# Nanobody variants against an XRE family transcriptional regulator

The target, an XRE family transcriptional regulator: MAKRLPPIHPGEILREEFLVPFKLTPYAVAAALNVPRTRIERIAREEKPVTADTALRLGKFFKTGAAFWMNIQARFDLETAEDVLAPQIKKITSYEAV

The starting nanobody, numbered sequentially along its chain: EVQLVESGGGLVQPGGSLTLSCAASGFTVSDNYMAWYRQAPGKKRELVAGIFSPGATNYMDSVKGRFTISRDNAKNSVYLQMNSLRAEDTAVYYCATILITETYSGRVWGQGTLVTVSS

In silico complex, binder last:
């Protein structure tokens, strides 16, 4: 019943599972990924999503695979959107094959 | 129901070894990121080791070479082999995952198991 947790942004995982424990900065990660520093900074601050491009780079660098990042992002996007779109979604009738 | 149950904690002398176990139910260990965290008195909970679905592992620097995370998919369990234990390793150890379901995403924690390293 009380099992719904707030959705996890991939930036939280980046900070708590990688940057903090391994004493890495967003700048150092961005350099290793060959991307602009601001890309990693904004993800770490939870201001921007992880794209497939970034997921592939993070997945290679941290050995997580890209799907690790994309799955977290997809769940975050769905839960964030559900609150906003609930009235609109309620108007849609599910398709039934006859 | 989703559940993580740790076991294997106890009192051990410096230089000793312990193996922690984490039995998971309600989801498949091999499909998820699994991790061990620890929390010493007065300190924040910190990552110790993690194992990703593809099998790659990460360790905090202070435990590298001494601790090994592993999993047994048949038993749906995760283990932490702790060798060369030091007083600084004294903490409550937690098994955890980042669980993604059709209804939520979130961290799931076990109840914790106490490891005390003392002479």
């Amino acid at each position: 019943m009380a099992k719904r947790l707030p959705p996890i942004h991939p930036g939280e995982i980046l900070r708590e599972e990688f940057l903090v424990p391994f004493k890495l900065t967003p700048y150092a990660v961005a350099a290793a990924l060959n991307v602009p520093r601001t890309r990693i900074e904004r993800i770490a601050r939870e201001e921007k999503p992880v794209t497939a491009d970034t997921a592939l780079r993070l997945g290679k660098f941290f050995k997580t695979g890209a799907a690790f990042w994309m799955n977290i992002q997809a769940r975050f996007d769905l839960e964030t959107a559900e609150d906003v779109l609930a009235p609109q979604i309620k108007k849609i009738t599910s398709y039934e094959a006859v | 129901e989703v559940q993580l149950v740790e076991s294997g904690g106890g009192l051990v002398q410096p230089g000793g070894s312990l193996t922690l176990s984490c039995a998971a139910s309600g989801f498949t260990v091999s499909d998820n990121y699994m991790a061990w965290y620890r929390q010493a008195p007065g300190k924040k909970r910190e990552l110790v080791a993690g194992i990703f679905s593809p099998g790659a592992t990460n360790y905090m620097d202070s435990v590298k070479g001494r601790f090994t995370i592993s999993r047994d998919n048949a038993k749906n369990s995760v283990y932490l082999q702790m060798n060369s234990l030091r007083a600084e390793d004294t903490a409550v150890y937690y098994c955890a995952t980042i669980l993604i379901t059709e209804t939520y995403s979130g961290r799931v924690w076990g109840q914790g198991t106490l490891v005390t390293v003392s002479s």

Every structure and every effect on binding described here was predicted by computation, not measured.

## Glutamine in place of Pro54, tyrosine in place of Thr101

Glutamine in place of Pro54 with tyrosine in place of Thr101 was predicted to weaken binding, so the starting design remained the baseline. Pro54 in CDR2 had grazed target Thr64, and Thr101 in CDR3 had made a backbone hydrogen bond to target Arg75. The variant could not be placed reliably, leaving the cause unclear.

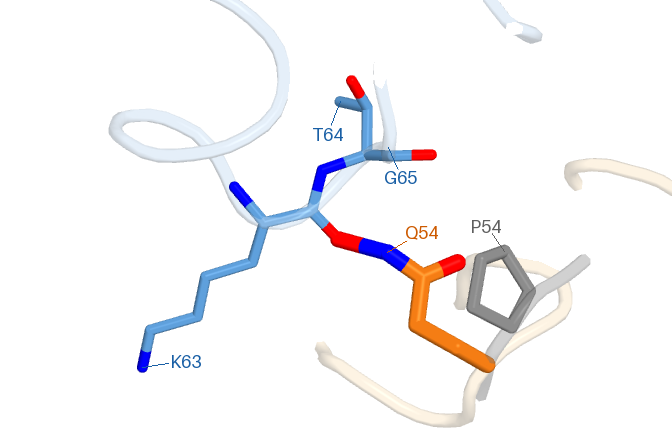
Glutamine (orange) in place of Pro54 (gray), with target Lys63, Thr64 and Gly65 (blue). Here and below, any dashes link polar atoms that lie close in one sampled model; the text counts only contacts that most of the models share.

## Arginine in place of Asn58

Arginine in place of Asn58 in CDR2 was expected to enhance affinity and entered the baseline. Asparagine had rested against target Phe22 alone. Arginine lay against both Phe18 and Phe22, formed a salt bridge with target Glu17 and hydrogen-bonded to its backbone. A long, positively tipped side chain apparently suited this acid flanked by aromatic rings. Nearby, binder Leu47 shifted from target Pro21 to Phe22, binder Met60 met both, and binder Tyr33 lost its contacts with Glu17, hydrogen bond included.

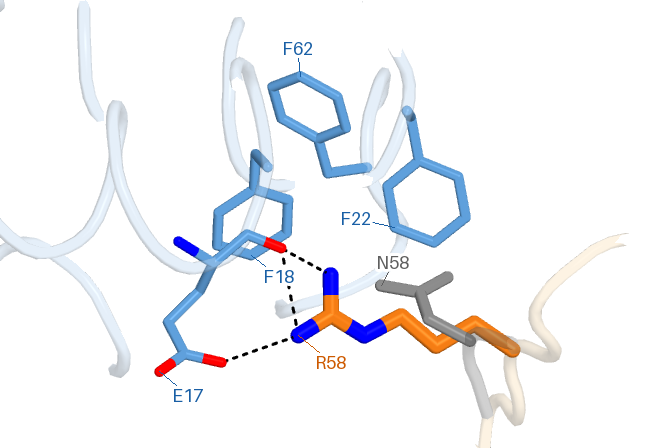
Arginine in place of Asn58, with target Glu17, Phe18 and Phe22.

## Aspartate in place of Glu102

Aspartate in place of Glu102 in CDR3 left predicted affinity about the same and was not adopted. Both residues bonded to target Arg75 through their backbone, which probably made side-chain length unimportant.

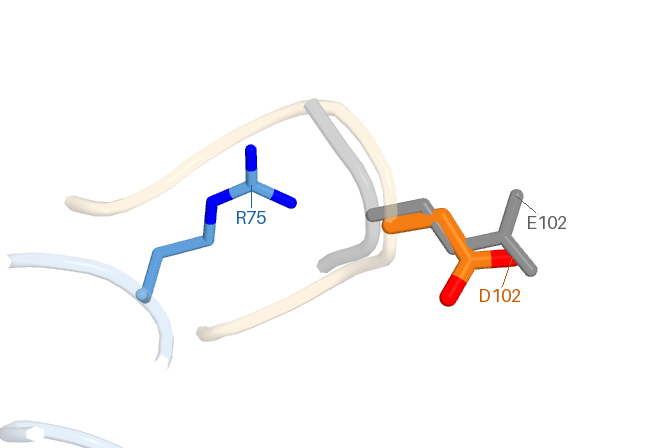
Aspartate in place of Glu102, with target Arg75.

## Tyrosine in place of Arg107

With tyrosine in place of Arg107 in CDR3, predicted affinity was higher, and the edit was kept. Arginine had formed a salt bridge with target Glu17. Tyrosine hydrogen-bonded to that acid and packed against it and target Ile8 and Ile13, suggesting a benefit from covering nonpolar surface while retaining a polar link. Binder Tyr33 also regained its bond to Glu17.

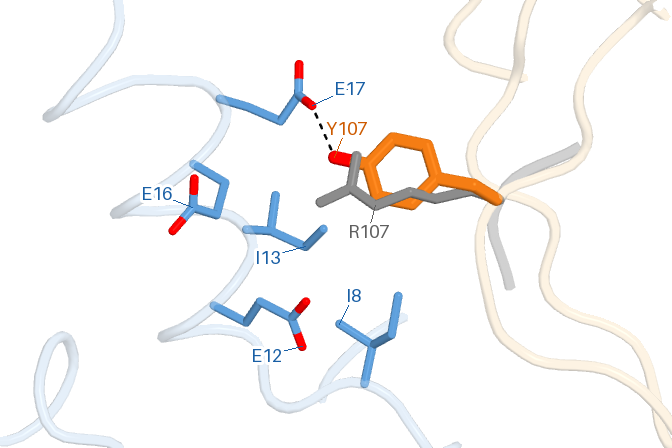
Tyrosine in place of Arg107, with target Ile8, Ile13 and Glu17.

## Valine in place of Ser105

Valine in place of Ser105 in CDR3 was predicted to weaken binding greatly and was dropped. It kept serine's contact with target Arg75 and added Ile72, while binder Tyr33 lost its bond to target Glu17. That bond had also vanished in the favorable Arg58 variant, so the contacts did not explain so large a fall. A branched, nonpolar residue may have fitted the loop poorly.

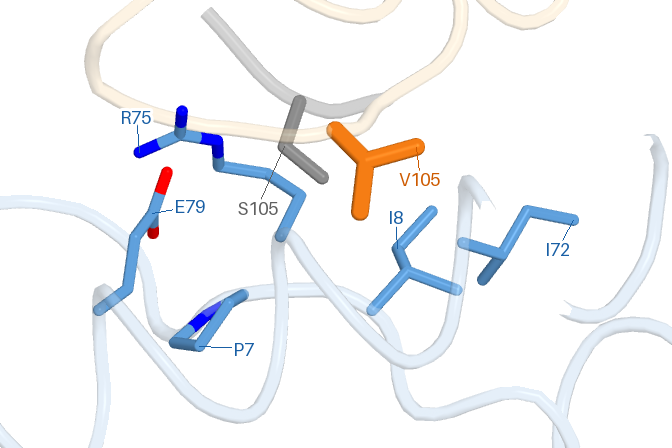
Valine in place of Ser105, with target Ile8, Ile72, Arg75 and Glu79.

## Isoleucine in place of Ala56, histidine in place of Tyr104

Combining isoleucine in place of Ala56 with histidine in place of Tyr104 gave far lower predicted affinity, and the baseline stood. Isoleucine touched target Lys63 as alanine had, but its CDR2 neighbor Pro54 came away from target Thr64. In CDR3, histidine did not maintain tyrosine's contact with target Leu5. Either edit could have been responsible.

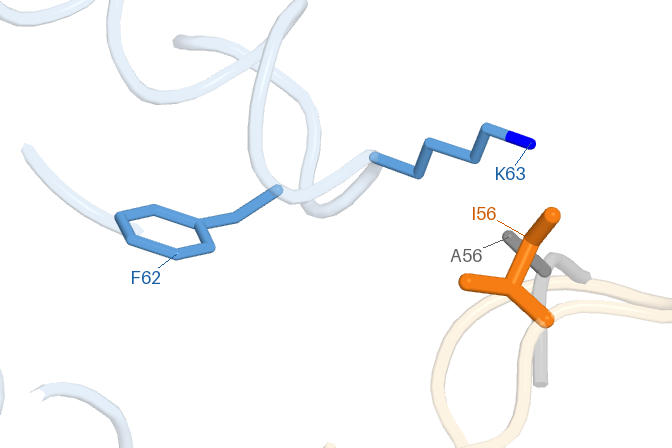
Isoleucine in place of Ala56, with target Phe62 and Lys63.

## Phenylalanine in place of Tyr33

Phenylalanine in place of Tyr33 in CDR1 was expected to reduce affinity sharply and was set aside. The ring still met target Phe68 but had no hydroxyl to offer Glu17. The hydroxyl seemed valuable near this acid, although its hydrogen bond, lost earlier without a net penalty, was probably not the whole reason.

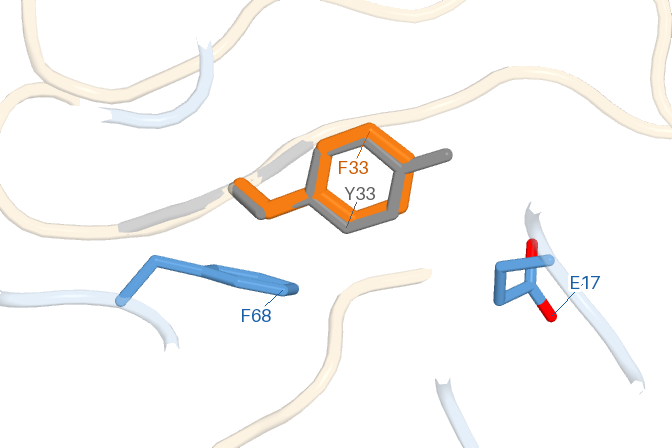
Phenylalanine in place of Tyr33, with target Glu17 and Phe68.

## Histidine in place of Arg58, valine in place of Ser105

Histidine in place of Arg58 with valine in place of Ser105 was predicted to weaken binding severely, and neither was kept. Histidine retained only target Phe22, giving up Phe18 and arginine's bonds to Glu17, as might befit a shorter, mostly neutral residue. Valine again reached target Ile72, but it had been costly alone, so histidine's share was uncertain.

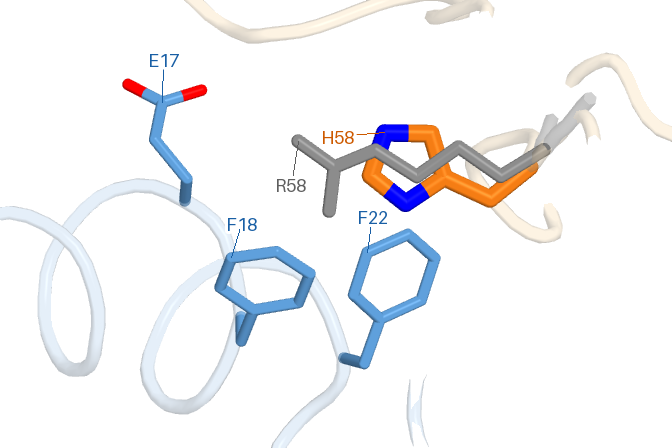
Histidine in place of Arg58, with target Glu17, Phe18 and Phe22.

## Asparagine in place of Pro54, alanine in place of Gly106

Asparagine in place of Pro54 with alanine in place of Gly106 was predicted to strengthen binding, and both joined the baseline. Where proline had simply leaned on target Thr64, asparagine hydrogen-bonded to the backbone of Lys63 and Thr64. Alanine brushed target Ile8, as glycine had, and also Leu5. Beside it, binder Ser105 gained a hydrogen bond to the backbone of target Ile8 and another from its own backbone to Glu79. The new bonds plausibly outweighed the loss of binder Tyr33's bond to target Glu17, but neither edit was tested alone.

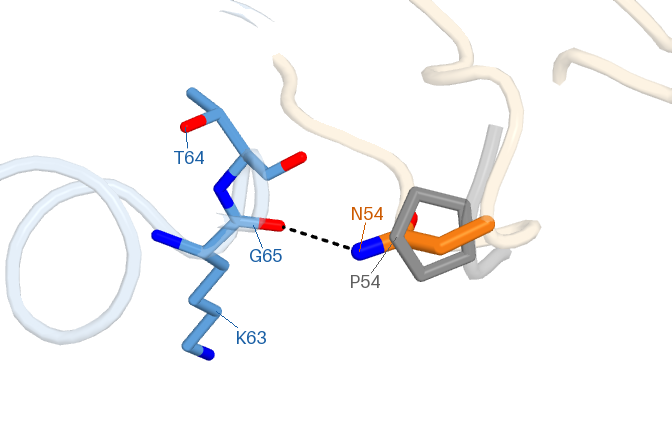
Asparagine in place of Pro54, with target Lys63, Thr64 and Gly65.

## Glutamine in place of Phe52, valine in place of Ser105

With glutamine in place of Phe52 and valine in place of Ser105, predicted affinity was much lower, and the variant was discarded. Phe52 in CDR2 had nestled against target Phe18, Thr64 and Phe68, whereas glutamine reached only Thr64. Valine gave up serine's bonds to target Ile8 and Glu79, and binder Arg58 lost its bonds to target Glu17.

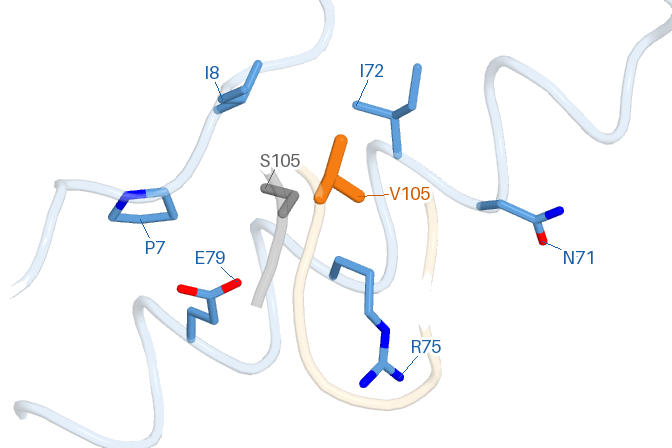
Valine in place of Ser105, with target Ile8, Ile72, Arg75 and Glu79.

## Glutamine in place of Phe52

On its own, glutamine in place of Phe52 was also expected to reduce affinity greatly, leaving the baseline unchanged. Contact with target Phe18 and Phe68 again disappeared, as did binder Asn54's bond to target Thr64. A polar amide appeared a poor substitute for a ring on this aromatic patch.

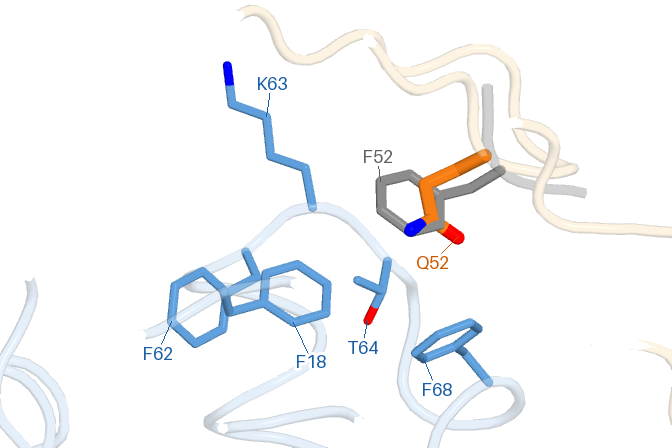
Glutamine in place of Phe52, with target Phe18, Thr64 and Phe68.

## Tryptophan in place of Ala56

Tryptophan in place of Ala56 lowered predicted affinity and was not retained. Like alanine, it contacted only target Lys63, so the contacts offered no explanation. Together with the isoleucine variant, it hinted that bulk was unwelcome here.

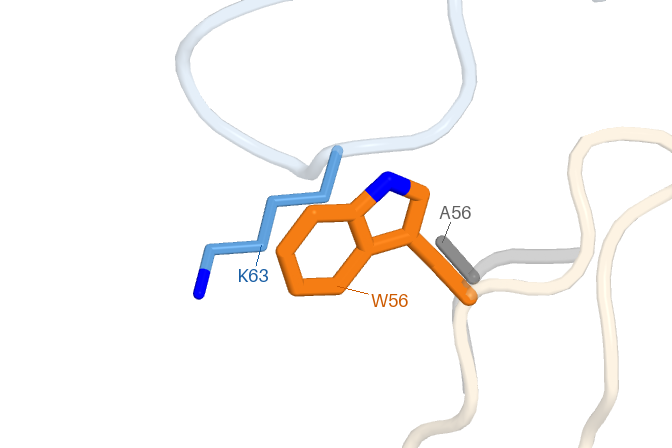
Tryptophan in place of Ala56, with target Lys63.

## Methionine in place of Phe52, aspartate in place of Glu102

Methionine in place of Phe52 with aspartate in place of Glu102 was predicted to weaken binding, so the baseline held. Methionine kept target Thr64 and Phe68 but missed Phe18, while aspartate preserved the backbone bond to target Arg75. Since aspartate alone had been neutral, methionine was the likelier cause, its nonpolar chain only partly replacing the ring.

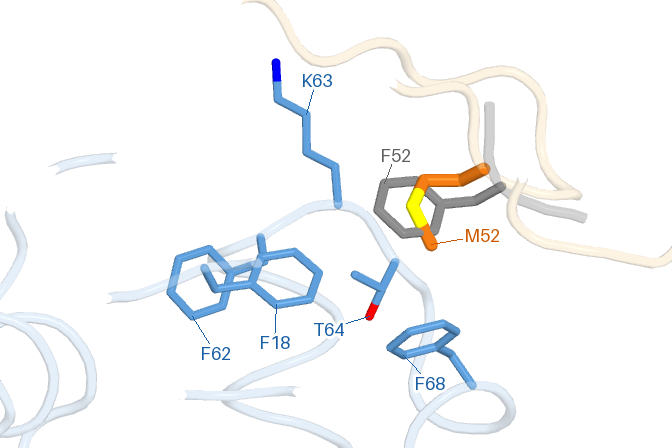
Methionine in place of Phe52, with target Phe18, Thr64 and Phe68.

## Glutamate in place of Thr103

Glutamate in place of Thr103 in CDR3 made little difference to predicted affinity and was not kept. Like threonine, it only skimmed target Arg75 and Glu79, forming no salt bridge.

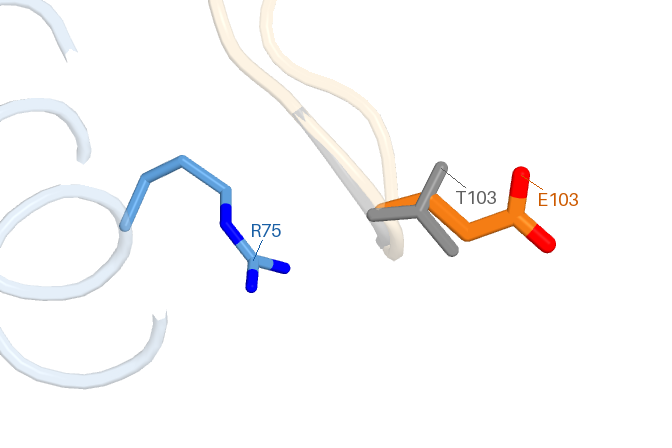
Glutamate in place of Thr103, with target Arg75.

## Tyrosine in place of Thr103

Tyrosine in place of Thr103 was expected to leave affinity essentially unchanged, and threonine stayed. The ring remained at the fringe of target Arg75 and Glu79. Binder Thr101 gained a backbone bond to Arg75 without evident benefit.

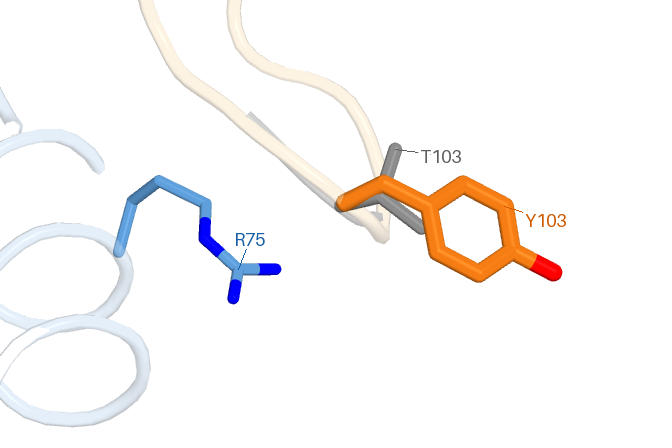
Tyrosine in place of Thr103, with target Arg75.

## Aspartate in place of Glu102, revisited

Aspartate in place of Glu102, retried on the current baseline, again gave similar predicted affinity and was passed over. The backbone bond to target Arg75 persisted with either acid.

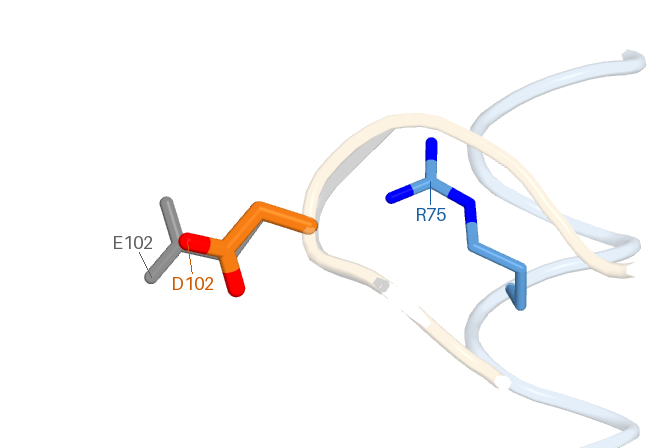
Aspartate in place of Glu102, with target Arg75.

## Lysine in place of Tyr33, phenylalanine in place of Tyr107

Lysine in place of Tyr33 with phenylalanine in place of Tyr107 was predicted to weaken binding drastically and was rejected. No dependable arrangement of the complex emerged. The edits removed the ring that had met target Phe68 and the hydroxyl that had bonded to target Glu17, and either loss may have mattered.

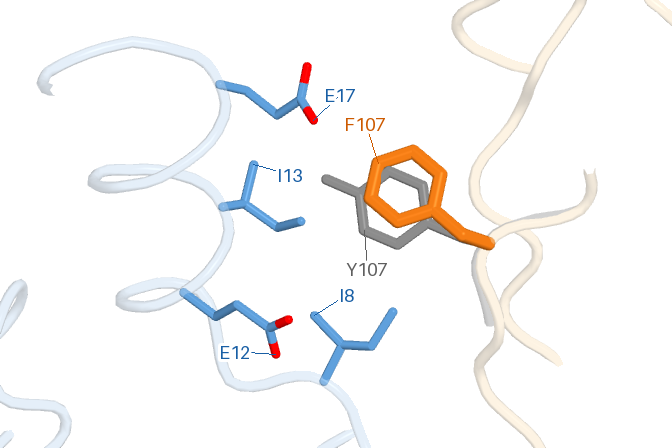
Phenylalanine in place of Tyr107, overlaid on the baseline's pose, with target Ile8, Ile13 and Glu17.

## Aspartate in place of Thr103

With aspartate in place of Thr103, predicted affinity hardly moved, and the baseline stood. Contact with target Arg75 and Glu79 stayed marginal, although binder Thr101 again picked up its backbone bond to Arg75.

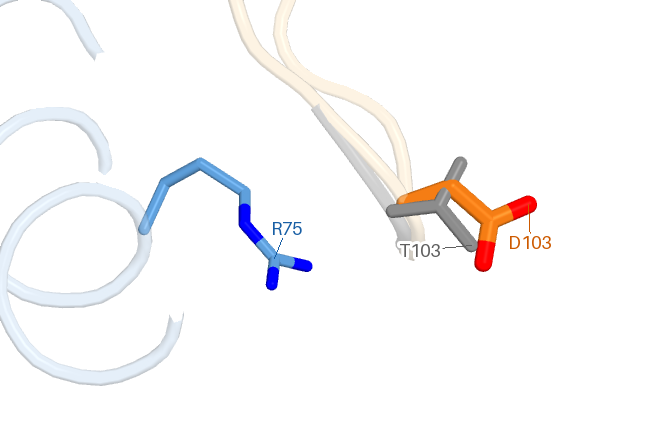
Aspartate in place of Thr103, with target Arg75.

## Arginine in place of Thr103

Arginine in place of Thr103 was predicted to leave binding much as it was and was not adopted. It too merely grazed target Arg75 and Glu79, suggesting a position too peripheral for charge or size to matter.

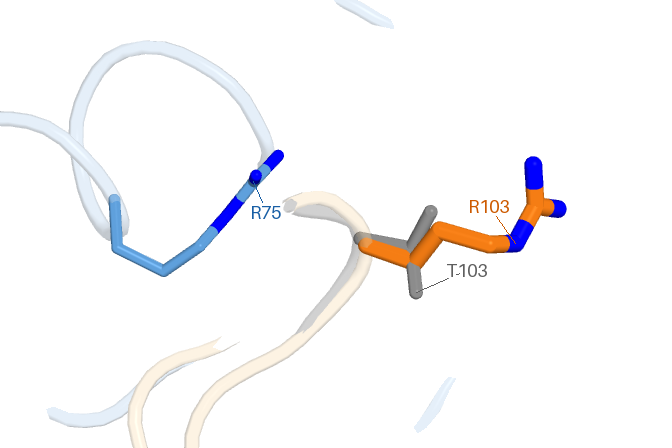
Arginine in place of Thr103, with target Arg75.

## The resulting design

The best-ranked sequence: EVQLVESGGGLVQPGGSLTLSCAASGFTVSDNYMAWYRQAPGKKRELVAGIFSNGATRYMDSVKGRFTISRDNAKNSVYLQMNSLRAEDTAVYYCATILITETYSAYVWGQGTLVTVSS

It carried Asn54, Arg58, Ala106 and Tyr107. Its predicted affinity was far higher than the starting design's, and its interface was modelled with confidence.

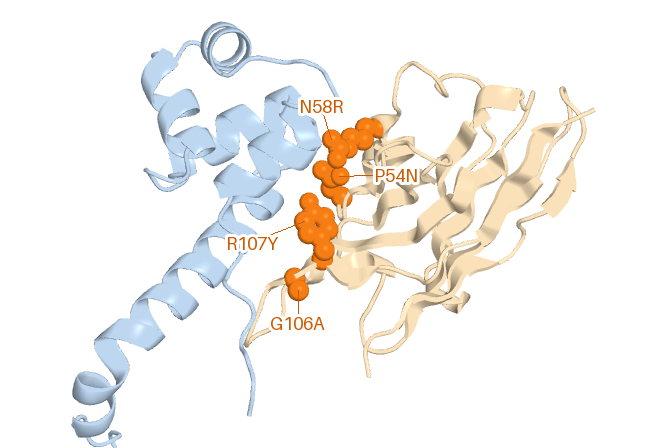
The final complex, with the target pale blue, the binder pale orange and side chains differing from the start as orange spheres.

## What the predictions favored

The predictions favored surrounding target Glu17 with polar partners while covering the nonpolar surface beside it. On the binder, that meant a long, positive arginine at 58 and tyrosine at 107, alongside the unvaried framework Tyr37. The target's Phe18 and Phe68 patch was best served by phenylalanine at binder position 52 and tyrosine, hydroxyl included, at 33. Small polar residues, binder Asn54 (favored together with Ala106) and Ser105, bonded to the target's backbone.

Binder position 102 accepted either acid, and 103 tolerated every replacement tried. The predictions argued against valine at 105, bulk at 56, and removing the ring at 52 or the hydroxyl at 33.